Interviewer: The starting design is an 86-residue minibinder against a fibroblast growth factor from Percomorphaceae.

Target sequence: MSLDRSRQEPRTLTRLYCQNGGYHLRLSPDGTVSGGRQENDTYDILRLKAVSVGVVVIKGEVTERYLAMNQNGHLYGSQAVNDECYFLEKYEENHYNTYCSQKYNWYVALKRNGRPKAGPDTHQGQKAIFFLPRASGDM

Starting binder: MSEEEKKRELLRLAEELLGAVSKLEIEGREEFEKKAGEHFREFEESGVDQIEEFVEDFEFAARKYLGDYNEEVREILERMKEVLRA

Structure prediction before any mutation:
Amino acid sequence: MSLDRSRQEPRTLTRLYCQNGGYHLRLSPDGTVSGGRQENDTYDILRLKAVSVGVVVIKGEVTERYLAMNQNGHLYGSQAVNDECYFLEKYEENHYNTYCSQKYNWYVALKRNGRPKAGPDTHQGQKAIFFLPRASGDM
Amino acid sequence: MSEEEKKRELLRLAEELLGAVSKLEIEGREEFEKKAGEHFREFEESGVDQIEEFVEDFEFAARKYLGDYNEEVREILERMKEVLRA
């Protein structure tokens, strides 16, 4: 029964696998948000923290930057938590999660080429907005 | 159709759609042209793995900014979706 501890259960440490193109969401040291597919990538190791019911902050574990969306719907990595860092996390019928900016009501999304999709181009039903949390402790 | 043939046809249809839209006197024309132009340029430089997303994004921009009531625009959008299925 102690084997659960050997699996390393940091339930907030995850990679977010995008259904569209199969990239993991990543936060670079310079604040760039992108998608990556490399196995040894550490910028895609994220810590999700609930700050209220259904609302999360998403932090890059290595870069210590927070995922944010600005007023034009562009994703960036903020050095500190601000009001652009809050996302409504919703578990969808297809068993993926979506992350919707609390402030702007646009989705976090990656295009099929791994670049972020701007918020105004996002809508429900796109593959681009669906993310599967994957445990990063097995990496 | 090969995926390369699909890409060429979709770019041609997108140009045809932009041409049809350029003749319209409607509120959303300029915003559609700006967004559709961005999608067009990105797709032009992309591989064929972007085909489905391009059509989806182009159609969304049309619905958002132009509505769905111009017959010529609707017909061209349907032809683009038919290319996806070819």

How does it sit on the target?

Designer: Every verdict on binding here comes from a modelled interface, so structures and outcomes alike are computed rather than measured. The binder presents its second and third helices, and the loop between them, to a charged patch made mostly of target loops.

On helix 2, Lys35 forms a salt bridge with target Asp121, while Glu42 pairs with target Lys111 and hydrogen-bonds to target Asn113. The binder's loop meets target Arg112 through a backbone hydrogen bond from Asp49 and packing from Gln50. On helix 3, Glu53 reaches the target's Asn20, Lys111, Arg112 and Lys117, and Asp57 also pairs with that last lysine. Further along, Phe60 rests against target Asp121 and His123, and Lys64 hydrogen-bonds to the backbone of target Pro120.

Each trial is compared with the template, the best design so far.

Interviewer: What comes of changing the binder's histidine 39 to phenylalanine?

Designer: The predicted effect is positive. His39, on helix 2, only grazes target Asp121, whereas Phe39 packs against it. The larger, nonpolar ring probably fills that space better. Binder Glu53 loses its salt bridge to target Lys117, but Phe39 joins the template.

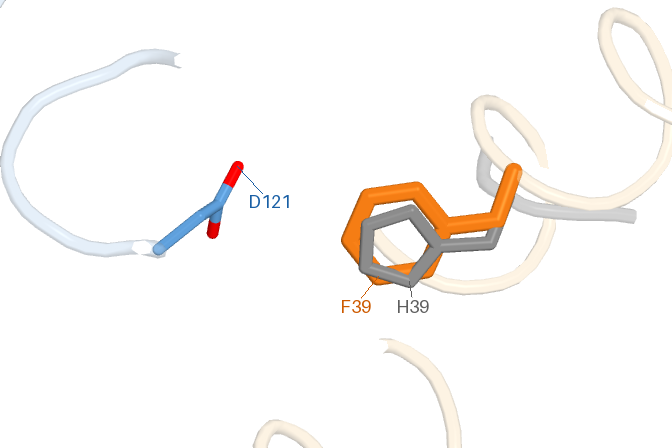
Histidine 39 to phenylalanine beside target Asp121, with the old side chain gray, the new one orange and target residues blue. Each close-up shows one of several predicted models, with close polar atoms joined by dashes; a bond that most other predictions lack is treated as absent in the text.

Interviewer: And phenylalanine 60 to isoleucine?

Designer: That has a strongly negative predicted effect. Phe60 lies against target Asp121 and His123, and with isoleucine the binder has no reliable placement. A shorter, branched side chain presumably cannot replace the ring's broad face, even though both are hydrophobic.

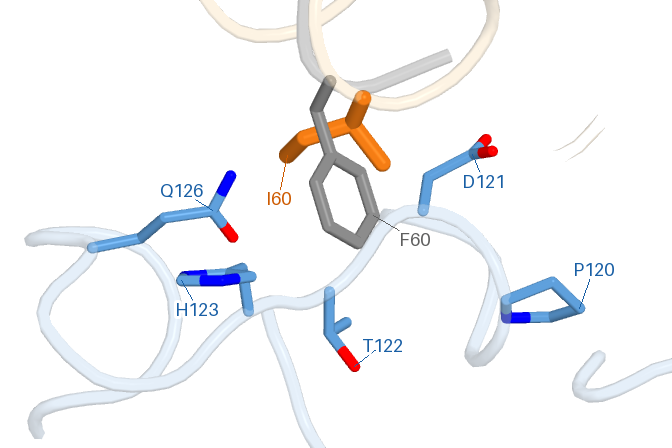
Phenylalanine 60 to isoleucine, near target Pro120, Asp121 and His123.

Interviewer: What about lysine 35 to asparagine with phenylalanine 60 to serine?

Designer: The prediction is sharply negative, with no dependable binding arrangement. Asparagine lacks the charge that pairs with target Asp121, and serine offers little surface to that residue or target His123. Two supports of one patch go together, so their shares cannot be separated.

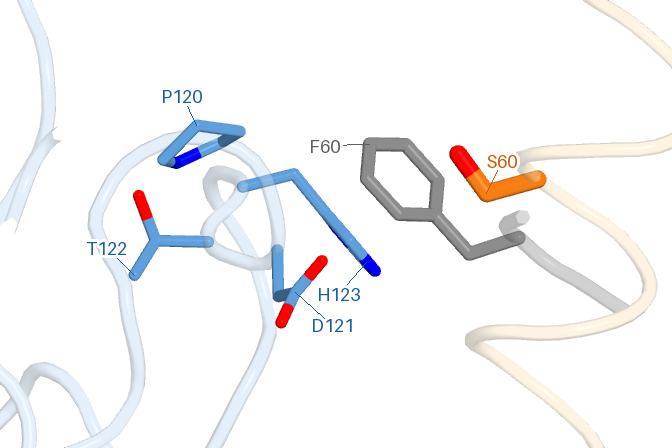
Phenylalanine 60 to serine, overlaid on the template's pose near target Asp121 and His123.

Interviewer: How does lysine 35 to glutamate fare?

Designer: Its predicted effect is large and negative, and the binder's position becomes uncertain. Lys35 offers a positive charge to target Asp121. Glutamate would put two acids side by side, likely turning attraction into repulsion.

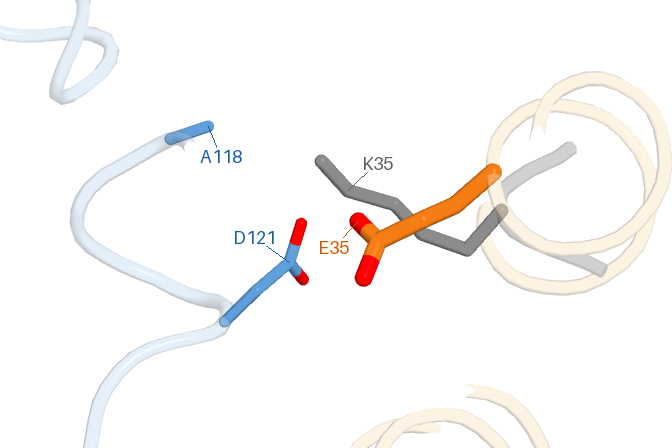
Lysine 35 to glutamate, with target Ala118 and Asp121.

Interviewer: Suppose the edits are phenylalanine 39 to tyrosine and glutamine 50 to arginine?

Designer: Together they are strongly negative in the prediction, leaving no trustworthy pose. Tyrosine adds a hydroxyl to the ring that meets target Asp121, and arginine brings positive charge beside target Arg112. Crowding or repulsion could be responsible, but neither edit is isolated.

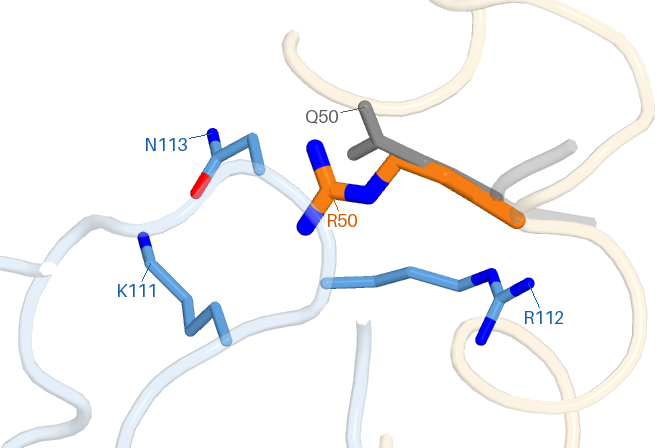
Glutamine 50 to arginine, near target Lys111, Arg112 and Asn113.

Interviewer: And glutamine 50 to tyrosine with lysine 64 to tryptophan?

Designer: A large negative effect is predicted, and no convincing complex emerges. Tryptophan removes the flexible amine that reaches the backbone of target Pro120, while tyrosine puts a rigid ring where Gln50 meets target Arg112. Either bulky replacement might fit poorly.

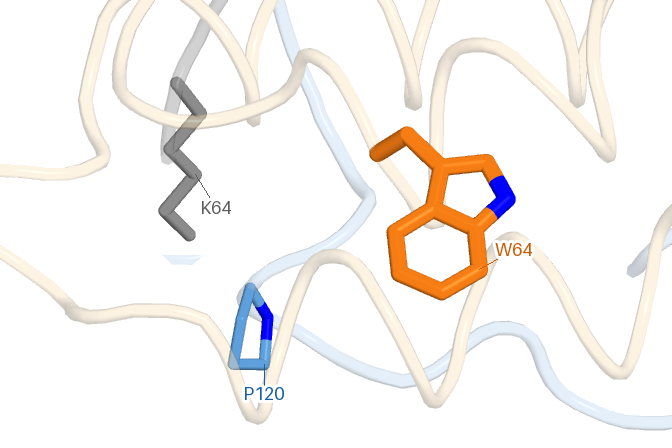
Lysine 64 to tryptophan, overlaid on the template's pose beside target Pro120.

Interviewer: What happens with aspartate 49 to asparagine plus phenylalanine 60 to isoleucine?

Designer: The predicted effect is again heavily negative, without a settled pose. Asp49 bonds to target Arg112 through backbone, an interaction asparagine could in principle keep. Since Ile60 alone causes a similar setback, this trial says little about position 49, except that asparagine offers no rescue.

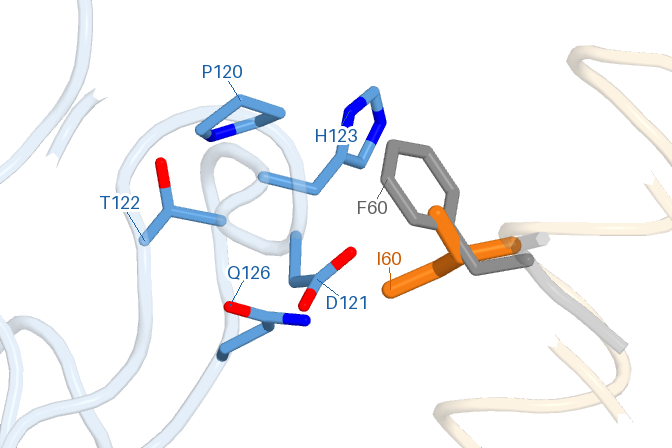
Phenylalanine 60 to isoleucine, among target Asp121, Thr122, His123 and Gln126.

Interviewer: What does glutamate 53 to tryptophan do?

Designer: It comes out strongly negative in the prediction. Glu53 hydrogen-bonds to target Asn20 and the backbone of target Arg112, while nestling against target Lys111 and Arg112. A bulky indole probably cannot fit that polar niche or accept those bonds, and the binder is no longer placed with confidence.

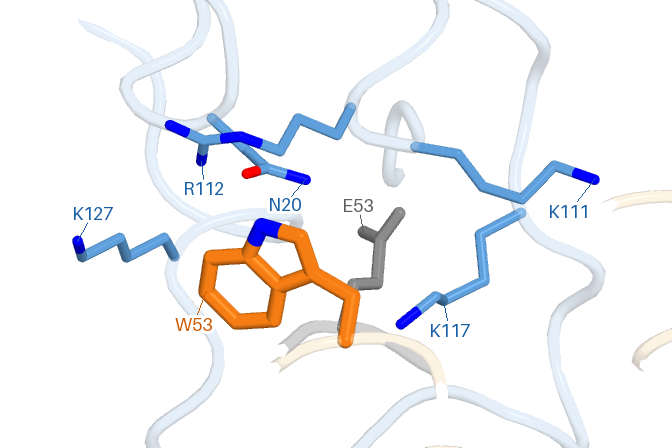
Glutamate 53 to tryptophan, overlaid on the template's pose among target Asn20, Lys111, Arg112 and Lys117.

Interviewer: How about phenylalanine 39 to histidine with lysine 64 to tyrosine?

Designer: For this pair the predicted effect is very negative, and the pose is unresolved. Restoring histidine undoes the earlier gain beside target Asp121. Tyrosine may add to the cost by failing to reproduce lysine's bond to the backbone of target Pro120.

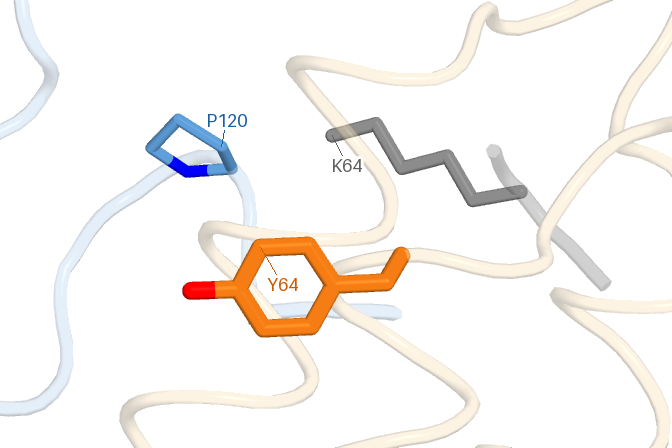
Lysine 64 to tyrosine, overlaid on the template's pose next to target Pro120.

Interviewer: And lysine 35 to tyrosine with phenylalanine 39 to asparagine?

Designer: The predicted effect is negative, though a pose survives. Tyr35 leans on target Pro120, giving up the salt bridge to target Asp121. Asn39 trades ring packing for hydrogen bonds to target Lys111 and Asp121. Elsewhere in the binder, Gln50 gains contact with target Asn113 and Glu53 regains target Lys117, but Asp49 loses its bond to target Arg112. The new contacts apparently do not repay the losses.

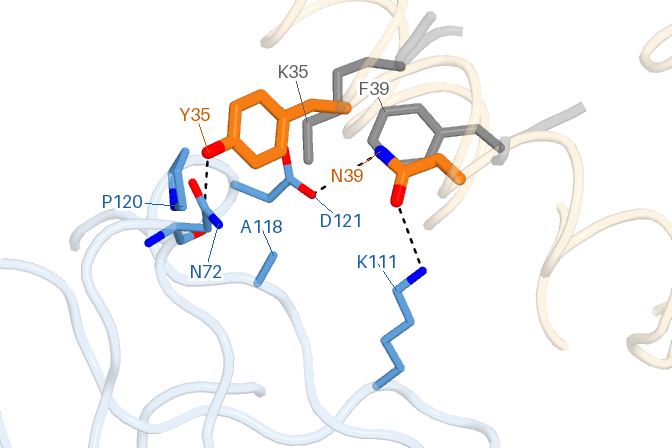
Lysine 35 to tyrosine and phenylalanine 39 to asparagine, with target Lys111, Pro120 and Asp121.

Interviewer: What follows from valine 48 to isoleucine and lysine 64 to arginine?

Designer: A strongly negative predicted effect, with no credible placement. Val48 has no lasting target contact, and arginine keeps the charge of the lysine that bonds to target Pro120. The contacts do not explain why two conservative edits cost so much.

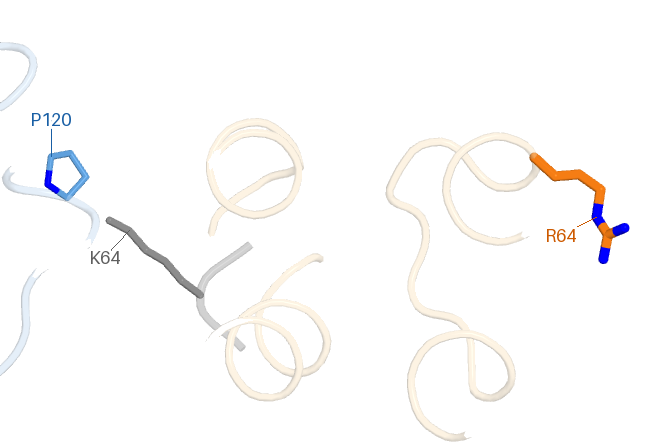
Lysine 64 to arginine, overlaid on the template's pose by target Pro120.

Interviewer: What about leucine 18 to methionine with glutamine 50 to methionine?

Designer: Here the predicted effect is positive, and both edits enter the template. Met50 keeps the contact with target Arg112 and adds target Asn113, plausibly because its flexible, nonpolar chain can lie along both. Binder Glu53 recovers its salt bridge to target Lys117 while losing its packing against target Arg112. Position 18, on helix 1, makes no steady target contact before or after, but an indirect contribution cannot be excluded.

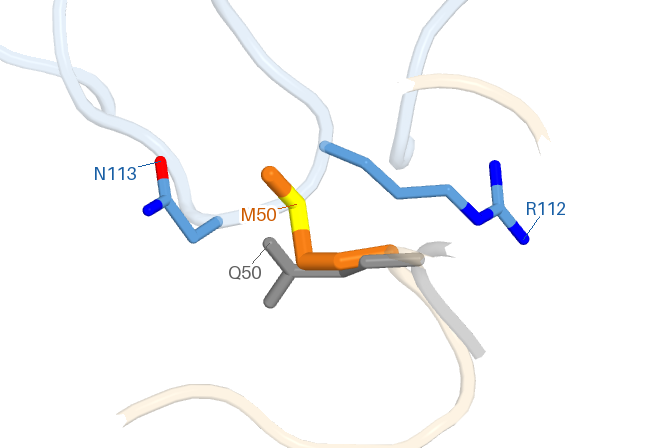
Glutamine 50 to methionine, beside target Arg112 and Asn113.

Interviewer: How do glutamate 53 to glutamine and phenylalanine 60 to leucine fare together?

Designer: Their predicted effect is steeply negative, and the binder finds no reliable position. Glutamine removes the charge facing target Lys117, and leucine removes the flat ring against target Asp121 and His123. Either loss could matter.

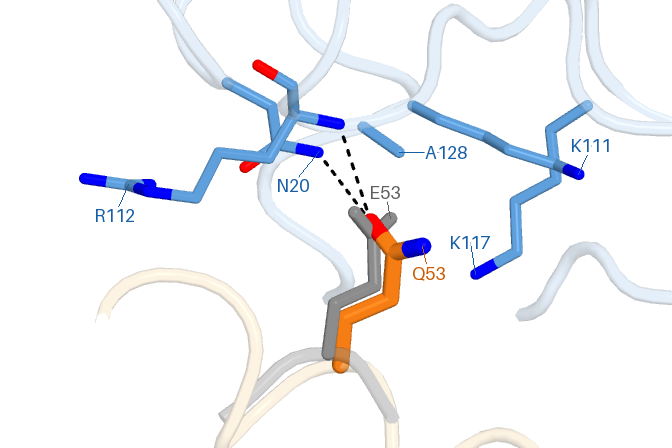
Glutamate 53 to glutamine, near target Asn20, Lys111, Arg112 and Lys117.

Interviewer: And glutamate 53 to glutamine alone?

Designer: Even alone, its predicted effect is strongly negative. Gln53 keeps the hydrogen bonds to target Asn20 and the target Arg112 backbone, along with the packing against target Lys111. Only the salt bridge to target Lys117 disappears. With shape nearly unchanged, this suggests that the negative charge itself matters in such basic surroundings.

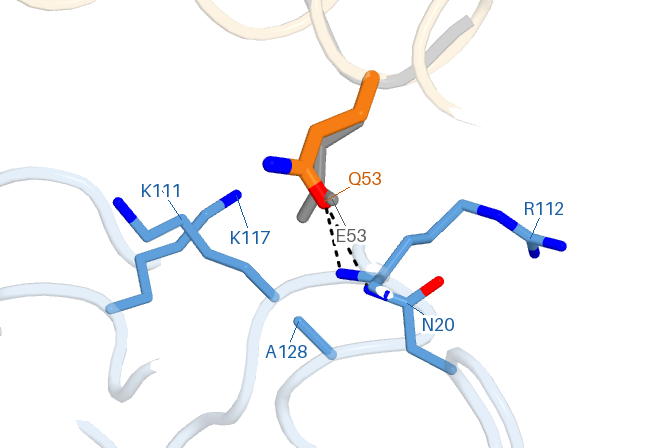
Glutamate 53 to glutamine, with target Asn20, Lys111, Arg112, Lys117 and Ala128.

Interviewer: What is the result of phenylalanine 39 to asparagine with aspartate 49 to tyrosine?

Designer: The prediction is negative. Asn39 makes no steady contact where the ring met target Asp121. Tyr49 lies against target Arg112 and Asn113, whereas Asp49 both touches that arginine and makes a backbone hydrogen bond with it. Lost packing at one site or the lost bond and charge at the other could account for the decline.

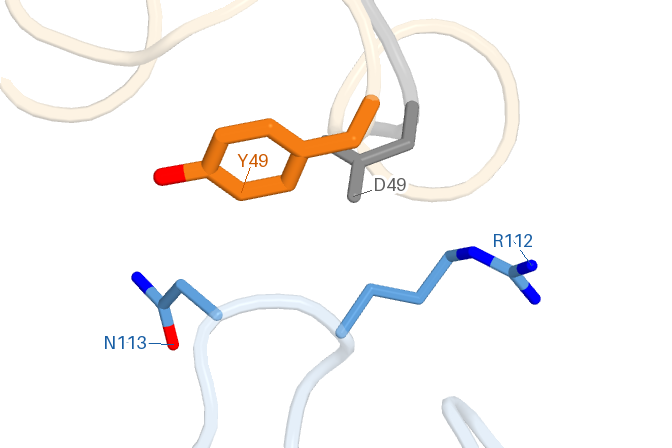
Aspartate 49 to tyrosine, beside target Arg112 and Asn113.

Interviewer: And methionine 50 to aspartate?

Designer: This edit has a negative predicted effect. Met50 lies along target Arg112 and Asn113, while the shorter aspartate hardly reaches them, although binder Glu53 regains packing against that arginine. An acid near an arginine sounds attractive, but reach and packing seem to count for more here.

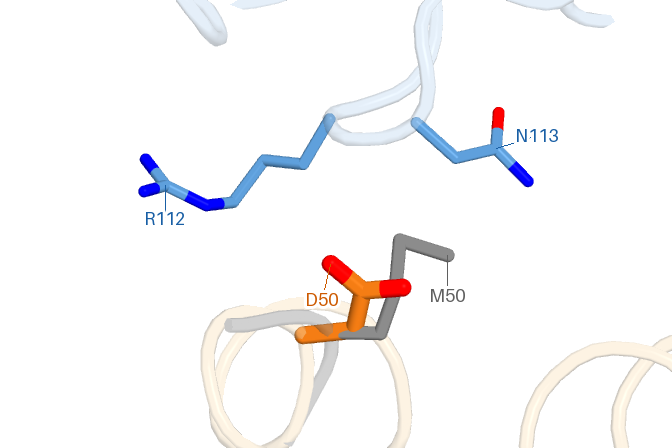
Methionine 50 to aspartate, with target Arg112 and Asn113.

Interviewer: What does isoleucine 51 to lysine do?

Designer: Its predicted effect is positive, so Lys51 is carried forward. Neither side chain at this position, at the start of helix 3, steadily touches the target, but nearby binder Val48 now packs against target Asn113. The edit may let the loop settle differently, though direct contacts do not explain the gain.

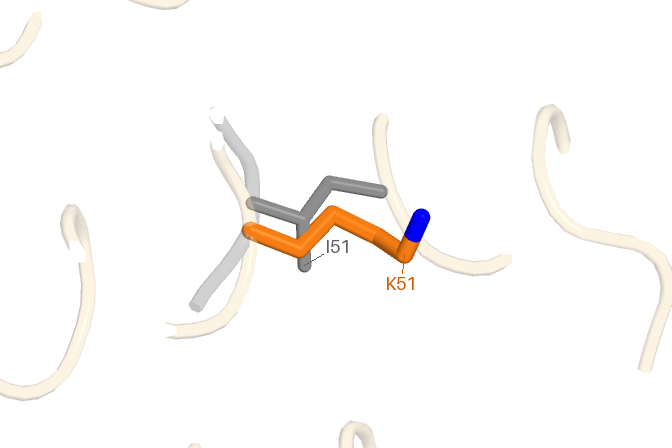
Isoleucine 51 to lysine, with no target residue close enough to be drawn.

Interviewer: Which design is best overall?

Designer: The one combining histidine 39 to phenylalanine, leucine 18 to methionine, glutamine 50 to methionine and isoleucine 51 to lysine. Against the start, the predicted effect is strongly positive, and the interface is modelled with confidence.

Final binder: MSEEEKKRELLRLAEELMGAVSKLEIEGREEFEKKAGEFFREFEESGVDMKEEFVEDFEFAARKYLGDYNEEVREILERMKEVLRA

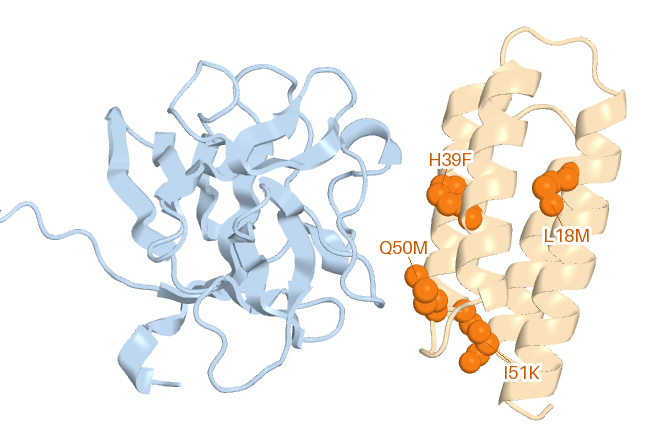
The whole final complex, with the target pale blue, the binder pale orange and side chains that differ from the start as orange spheres.

Interviewer: So what does this target want from a binder?

Designer: The predictions favor acids facing the target's Lys111 and Lys117. The evidence is clearest for binder Glu53, where even glutamine is costly. Binder Glu42 and Asp57 also form salt bridges there, though no trial tests them.

Around target Asp121, they favor a positive Lys35 and phenylalanines at binder positions 39 and 60, the latter also covering target His123. Along target Arg112 and Asn113, they favor a binder loop that keeps the backbone bond of Asp49 and packs through Val48 and a long, flexible Met50, with Lys51 perhaps helping indirectly. Binder Lys64 appears worth keeping for its bond to target Pro120, although its replacements all come paired with other edits.

They disfavor an acid at binder position 35 or 50, a neutral or bulky residue at 53, and losing the ring at 60.